# A nanobody against the helical face of a ComF operon protein

A surface that mixes hydrocarbon with charge poses a double problem. Nonpolar side chains gain from being covered, but charged groups beside them resist losing their water unless they receive a hydrogen bond or an opposite charge in return. The largely helical site considered here, on a putative ComF operon protein from Bacillota, was such a surface, and the binder was a nanobody of 122 residues. All structures and rankings were computed, and none was tested by experiment.

Target sequence: MLKNYVEVAVAEVFDDVLAEIRKRKPDLCGCERCREDVMAIALNRLPPKYIATDKGEIFTSVDFSRVGGKAEIIANLIPAFELVDKRPRHVR

Starting nanobody: QVQLVESGGGLVQAGGSLRLSCAASGRTAAIIYVGWFRQAPGKERDIVAAILIGSGKAYYADSVKGRFTISRDNAKNTVYLQMNSLKPEDTAVYYCNAEFFSGDGGSIDASWGQGTQVTVSS

Modelled complex:
Amino acid sequence: MLKNYVEVAVAEVFDDVLAEIRKRKPDLCGCERCREDVMAIALNRLPPKYIATDKGEIFTSVDFSRVGGKAEIIANLIPAFELVDKRPRHVR
Amino acid sequence: QVQLVESGGGLVQAGGSLRLSCAASGRTAAIIYVGWFRQAPGKERDIVAAILIGSGKAYYADSVKGRFTISRDNAKNTVYLQMNSLKPEDTAVYYCNAEFFSGDGGSIDASWGQGTQVTVSS
């Protein structure tokens, strides 16, 4: 089955970036809807990394924490937070 | 505004080490993160490492993990990239980039340094 492991990597760094931005903008919304919007914007800008699994035989050597590079994820998340902050879909 | 100046580039033999510095000035308290990027001739500019200025958490591209270390000295408003075990494929112009709050409505601006050349001979 196919799995886009960039989604997992983005989720791992999301809260670090949110907390960092909130140090200077404490009213930045972190609700589930805003999270989904930020994730969608960032994921659409990142190349997907699909990995086919066959009951663990081929992919036991893949380190999913290394796929996609977390530095690249940071560079795409910050602009995504800005876009969502400027056009929220709910009352803050 | 934030201004960035890189230094520390040069020529080094494969297996050697260099330390790059990115000195920031201006509205440095507004900086969210600093990233090191590199661009080899004919290639796109690729991120190498990033550090969140408040928390100090560091992130790396897979190609440099274990060899490069990004760090900060907030008192000097300077970010460093320690490059060890250098390989010829690390040859590039290295740029630092900062993203920072512009101070209006959550807008985020970016600044780039002019770059510093790193050349790794075989």

Residues are numbered sequentially along each chain, not by an antibody scheme. In the starting model, the nanobody's CDR2 loop met the target's Asp16 and Glu20, its CDR1 reached Arg24, Ile74 and Ile78, and its CDR3 touched Arg24, Lys25, Ile78, Glu82 and Lys86. A script chose the edits and applied each set to the best design so far, called the parent.

## The loops around the target's Glu20 and Arg24

The first trial, A30I, ranked worse than the starting design. The binder's Ala30, in CDR1, had only grazed the target's Arg24. Isoleucine offered more hydrocarbon to lay against the arginine's stem, yet the variant could not be placed reliably on the target. The old contact did not explain the loss.

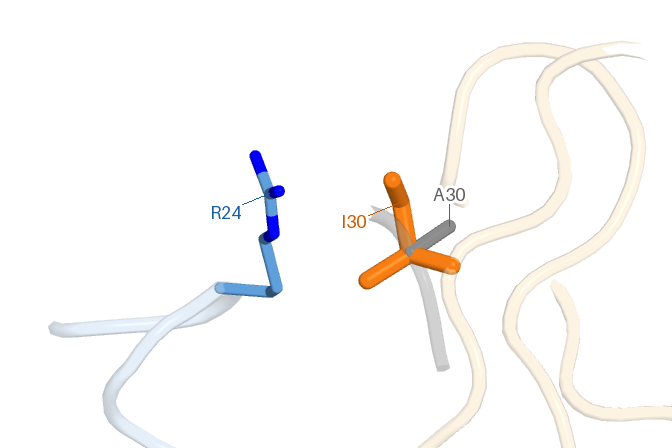
A30I beside the target's Arg24, with the old side chain gray, the new one orange and target residues blue. Throughout, dashed lines are the polar contacts of just the one model drawn; the text counts only contacts that most of the models share.

L52F + I108V brought a large predicted loss. In the parent, Leu52 of CDR2 lay against the target's Asp16 and Glu20, while Ile108 of CDR3 covered Ile78 and Glu82 and hydrogen-bonded to the latter through the backbone. Both edits preserved nonpolar character but altered size and shape, and no dependable binding geometry emerged.

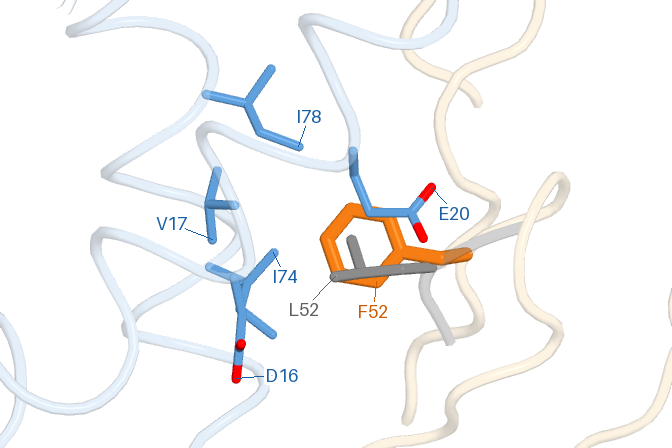
L52F with the target's Asp16, Val17, Glu20, Ile74 and Ile78.

I32R + G54S ranked far worse. The binder's Ile32, in CDR1, had rested on the target's Ile78, and Gly54, in CDR2, had formed backbone hydrogen bonds with Glu20 and Lys23. The variant's placement was uncertain. Arginine brought charge to a nonpolar contact, and serine may have strained a turn suited to glycine, but the effects could not be separated.

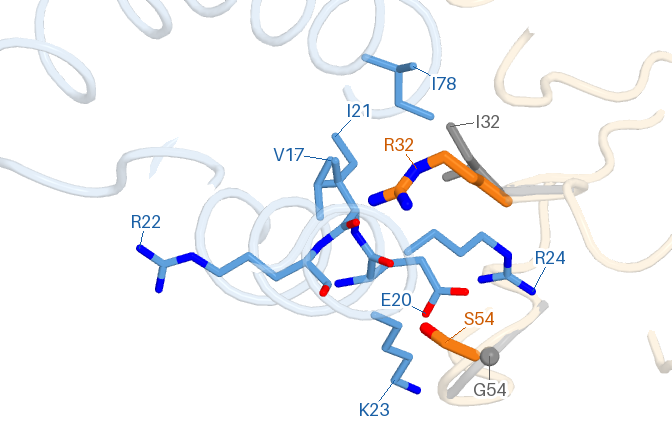
I32R + G54S laid onto the parent's pose, near the target's Glu20, Lys23 and Ile78.

With A29P + L52F, the predicted loss was again large. The backbone of the binder's Ala29, in CDR1, had hydrogen-bonded to the target's Arg24. Proline lacks an amide hydrogen and restricts the backbone, so it may have disturbed that loop while phenylalanine altered the CDR2 contact with Asp16 and Glu20. The modelled complex was too uncertain to show either effect.

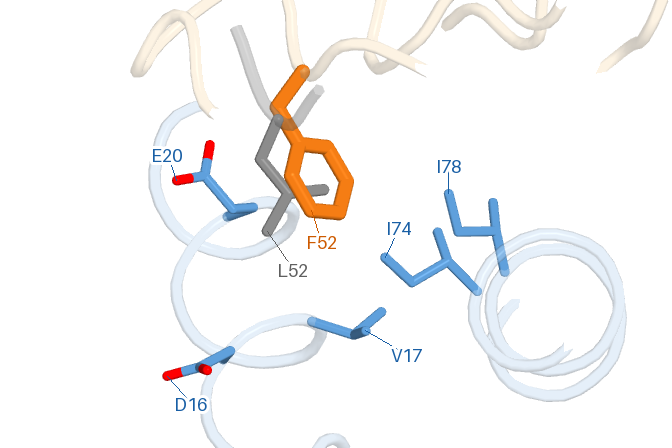
L52F among the target's Asp16, Val17, Glu20, Ile74 and Ile78.

S55G + F101N also ranked far below the parent. The binder's Ser55 had joined the CDR2 backbone bonding to the target's Glu20, and Phe101 of CDR3 had lain on Arg24 and Lys25. No clear docking arrangement survived. Glycine could have loosened CDR2, and the small, polar asparagine was probably a poor cover for the hydrocarbon stems of those basic residues.

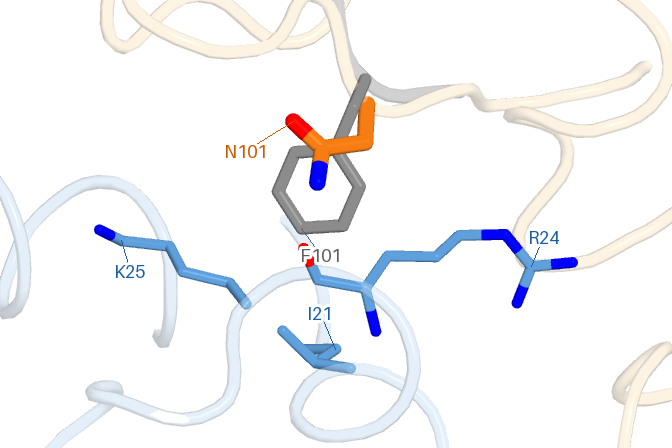
F101N laid onto the parent's pose, by the target's Ile21, Arg24 and Lys25.

L52F alone produced a predicted loss. Leucine's contact with the target's Asp16 and Glu20 gave way to an ill-defined complex, suggesting that a rigid ring fitted this space less well. The loss was smaller than in either earlier pairing, so I108V and A29P each appeared to add a cost, at least alongside phenylalanine.

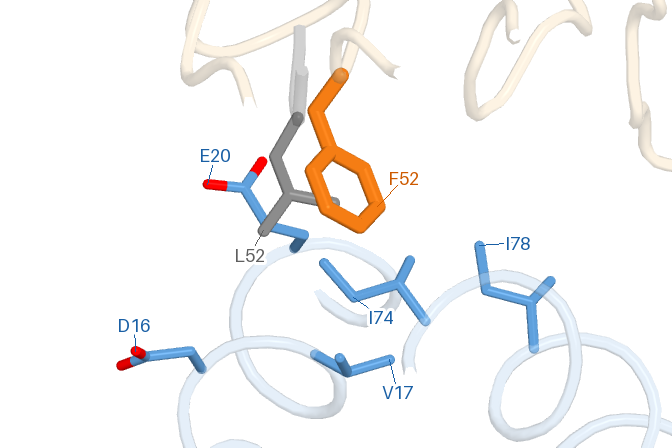
L52F against the target's Asp16, Val17 and Glu20, with Ile74 and Ile78 also drawn.

L52V + G54A ranked far worse. Both edits fell in the stretch of CDR2 that had held the target's Asp16, Glu20 and Lys23, and the variant found no convincing position. Valine shortened the side chain at 52 and moved its branch toward the backbone, while alanine added a methyl group at 54. Either might have upset the loop's close fit to the helix.

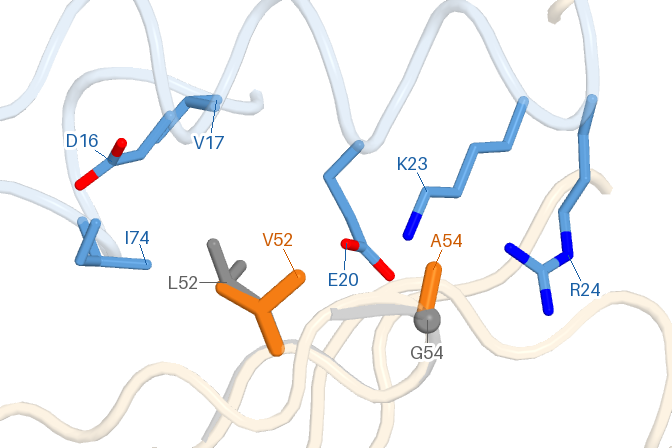
L52V + G54A laid onto the parent's pose, near the target's Asp16, Glu20 and Lys23.

## CDR3 and the surface around the target's Ile78

G105D gave a predicted gain. Position 105, in the binder's CDR3, had no persistent contact with the target as either glycine or aspartate, so the contacts offered no explanation. Aspartate may have narrowed the loop's range of shapes. This variant became the parent.

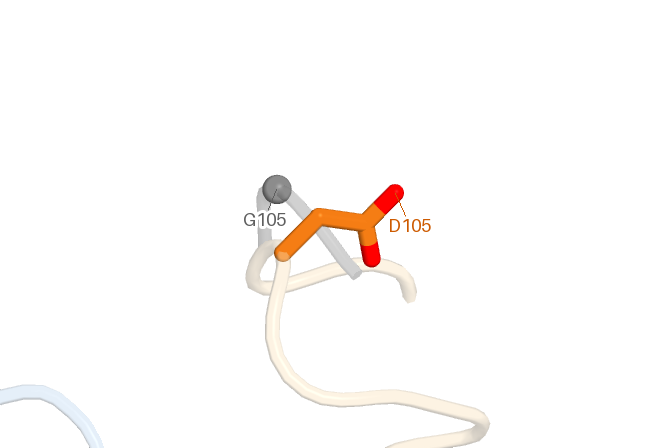
G105D, with no target residue close enough to be drawn.

Y33D + E99D led to a large predicted loss. The binder's Tyr33, in CDR1, had covered the target's Ile74, Ala75 and Ile78, and Glu99, in CDR3, had touched Ile78 and Pro79. The variant could not be docked with any assurance. Both edits put short, charged side chains over a nonpolar patch, probably reducing coverage while offering the carboxylates no partner.

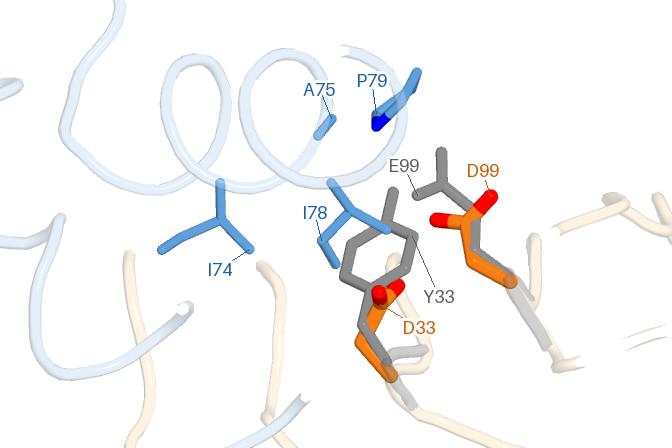
Y33D + E99D laid onto the parent's pose, over the target's Ile74, Ala75, Ile78 and Pro79.

I32R + G106D ranked worse. The binder's residue 32 gave up its contact with the target's Ile78 and formed a salt bridge with Glu20. Residue 106 of CDR3, which as glycine had merely brushed Lys25 and Glu82, now paired with Arg24 and lay against Lys25. The binder's Tyr33 also gained a hydrogen bond to the backbone of the target's Ala71. Exposed ion pairs often barely repay the cost of shedding water, and these apparently did not make up for what was lost.

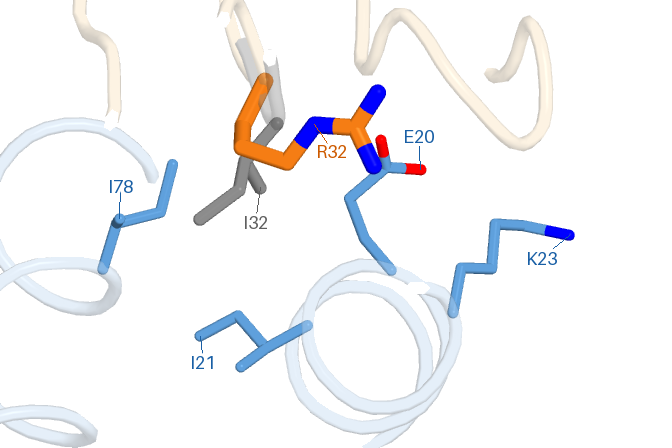
I32R with the target's Glu20, Ile21, Lys23 and Ile78.

## CDR2 and the contacts flanking it

A50K + Y59T ranked far worse than the parent. In CDR2, Ala50 had sat against the target's Ala71, while Tyr59 had spanned Val13, Lys70, Ala71 and Ile74 and hydrogen-bonded to Asp16. The variant had no well-defined bound position. Lysine plausibly crowded a close approach, and threonine was too short to reproduce tyrosine's reach.

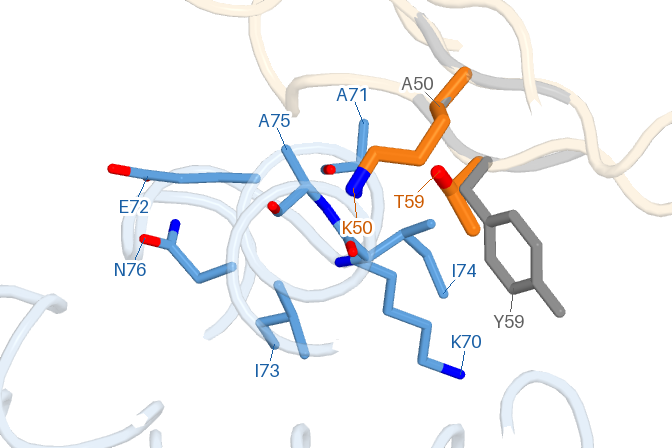
A50K + Y59T laid onto the parent's pose, along the target's Lys70, Ala71, Ile74 and Ala75.

A large predicted loss followed L52R + I108K. The binder's Leu52 had adjoined the target's Asp16 and Glu20, and Ile108 had touched Ile78 and Glu82, so positive charges might have seemed complementary. Yet no credible complex formed in the model. Together with the phenylalanine and valine variants, this suggested that position 52 depended on leucine's particular shape.

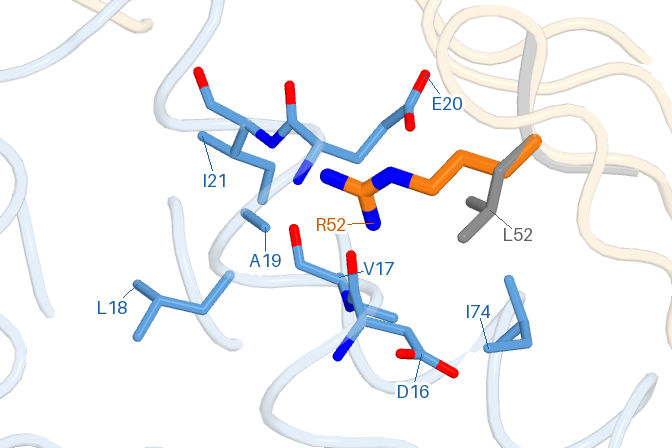
L52R laid onto the parent's pose, near the target's Asp16, Val17, Glu20 and Ile74.

## CDR1 and CDR3 between the target's Arg24 and Glu82

E99Y + F101L ranked better. The binder's Tyr99 kept glutamate's contacts with the target's Ile78 and Pro79 and extended to Glu82, placing a neutral ring where a charge had been. Leu101 lay on the target's Arg24 and Lys25, whereas this parent's Phe101 had touched Ile21 and Arg24.

CDR1 shifted as well. The binder's Ile32 moved from the target's Ile78 to Ile21 and Arg24, Ile31 gained a backbone hydrogen bond to Arg24, and Arg27 no longer sat close to that like charge. The binder's Ala50 lost touch with the target's Ala71. The predicted gain could not be assigned to either edit alone, and both were carried forward.

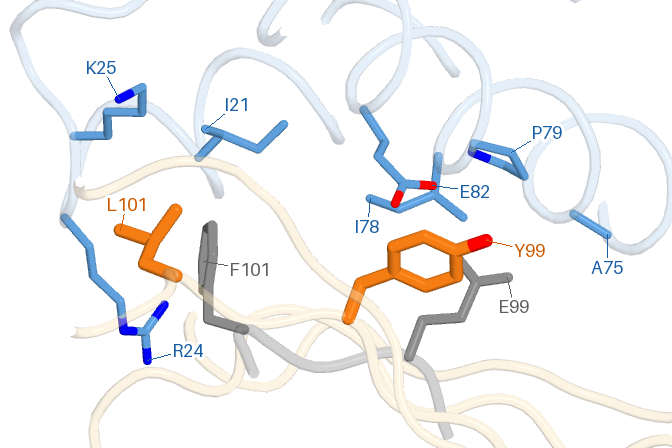
E99Y + F101L with the target's Ile21, Arg24, Lys25, Ile78, Pro79 and Glu82.

I31V left the ranking essentially unchanged. The binder's residue 31 kept its backbone hydrogen bond to the target's Arg24, consistent with a contact indifferent to one carbon more or less in the side chain. The framework's Asp62 gained a hydrogen bond to the backbone of the target's Gly69, without evident benefit. The parent was retained.

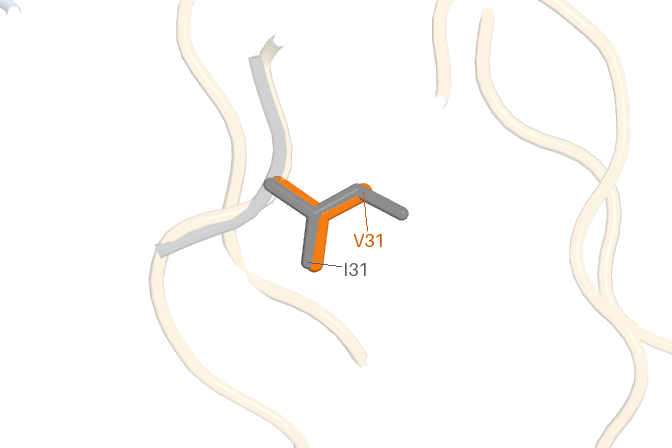
I31V, with no target residue near enough to appear.

A30D + Y99L resulted in a predicted loss. The binder's Asp30 turned a glancing contact with the target's Arg24 into a salt bridge, but Leu99 touched only Ile78, giving up Pro79 and Glu82. The binder's Ile31 lost its bond to Arg24, and Ile32 returned from Ile21 and Arg24 to Ile78. Its Tyr33 and Ala50 regained the target's Ala75 and Ala71, respectively. Reduced coverage at 99 and the rearranged CDR1 may together have outweighed the new ion pair.

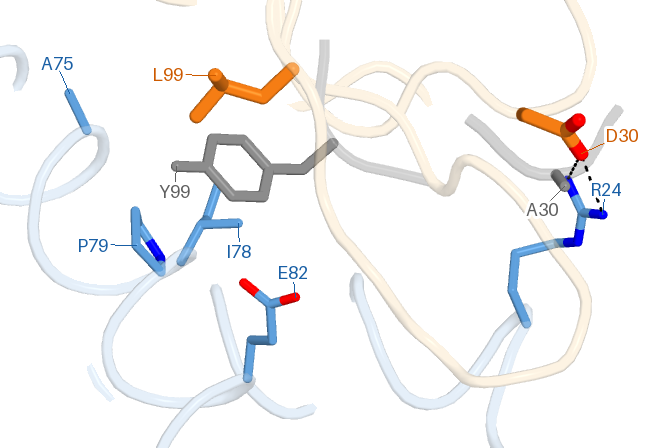
A30D + Y99L with the target's Arg24, Ile78, Pro79 and Glu82.

A30I + I32L ranked better and became the parent. The binder's Ile30 lay against the target's Arg24, which alanine had scarcely reached, while Leu32 kept the contact with Ile21 and released Arg24. A30I alone had ranked worse in the starting design, so its effect probably depended on its surroundings, whether Leu32, the altered CDR3 or both.

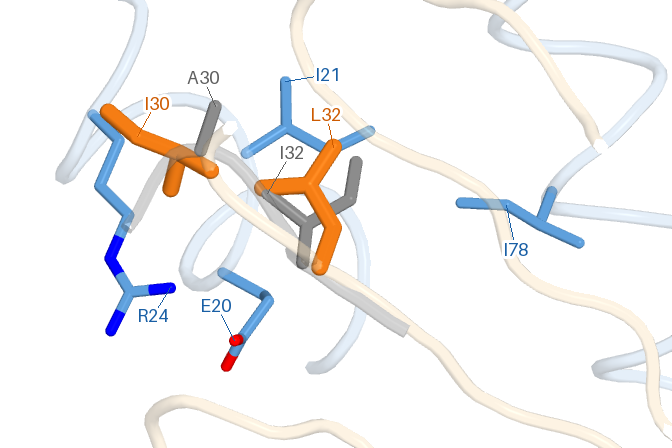
A30I + I32L with the target's Glu20, Ile21, Arg24 and Ile78.

## The assembled interface

The best design combined A30I + I32L + E99Y + F101L + G105D. It ranked far better than the start, and its interface was predicted with confidence.

Final nanobody: QVQLVESGGGLVQAGGSLRLSCAASGRTAIILYVGWFRQAPGKERDIVAAILIGSGKAYYADSVKGRFTISRDNAKNTVYLQMNSLKPEDTAVYYCNAYFLSGDDGSIDASWGQGTQVTVSS

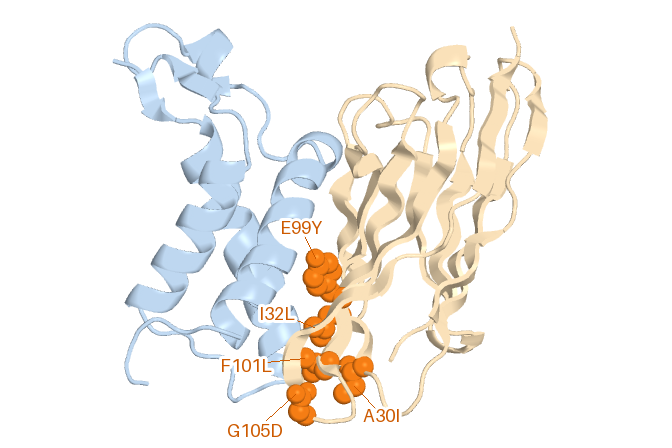
The final complex, with the target pale blue, the binder pale orange and side chains differing from the start shown as orange spheres.

The predictions favored a CDR2 left intact. In the final model, the binder's Leu52 fitted among the target's Asp16, Val17, Glu20 and Ile74, and the backbone of residues 53 to 55 bonded to Glu20. Its Lys57 and Tyr59 supplied a salt bridge and a hydrogen bond, respectively, to Asp16.

Over the target's nonpolar stretch from Ile74 to Pro79, the predictions favored aromatic cover from the binder's Tyr33 and Tyr99, with framework Phe37 and Ile47 on Ala75. Around the target's Ile21, Arg24 and Lys25, they favored aliphatic side chains at binder positions 30, 32 and 101, taken in combination. The binder's Ile108 reached from the target's Ile21 to Asp85. At the edges, its Asp62 and Asp109 paired with the target's Arg66 and Lys86, although these pairs were never tested by an edit.

The predictions disfavored variants that replaced Leu52 or Gly54, shortened the binder's tyrosines or put charge in place of nonpolar contacts, though most of that evidence came from paired edits. Neither variant that added salt bridges to the target's Glu20 or Arg24 ranked better, and the only added charge that was kept, Asp105, made no lasting contact with the target. What the predictions favored was close-fitting nonpolar cover, extending over the stems of charged residues, around an undisturbed set of CDR2 hydrogen bonds.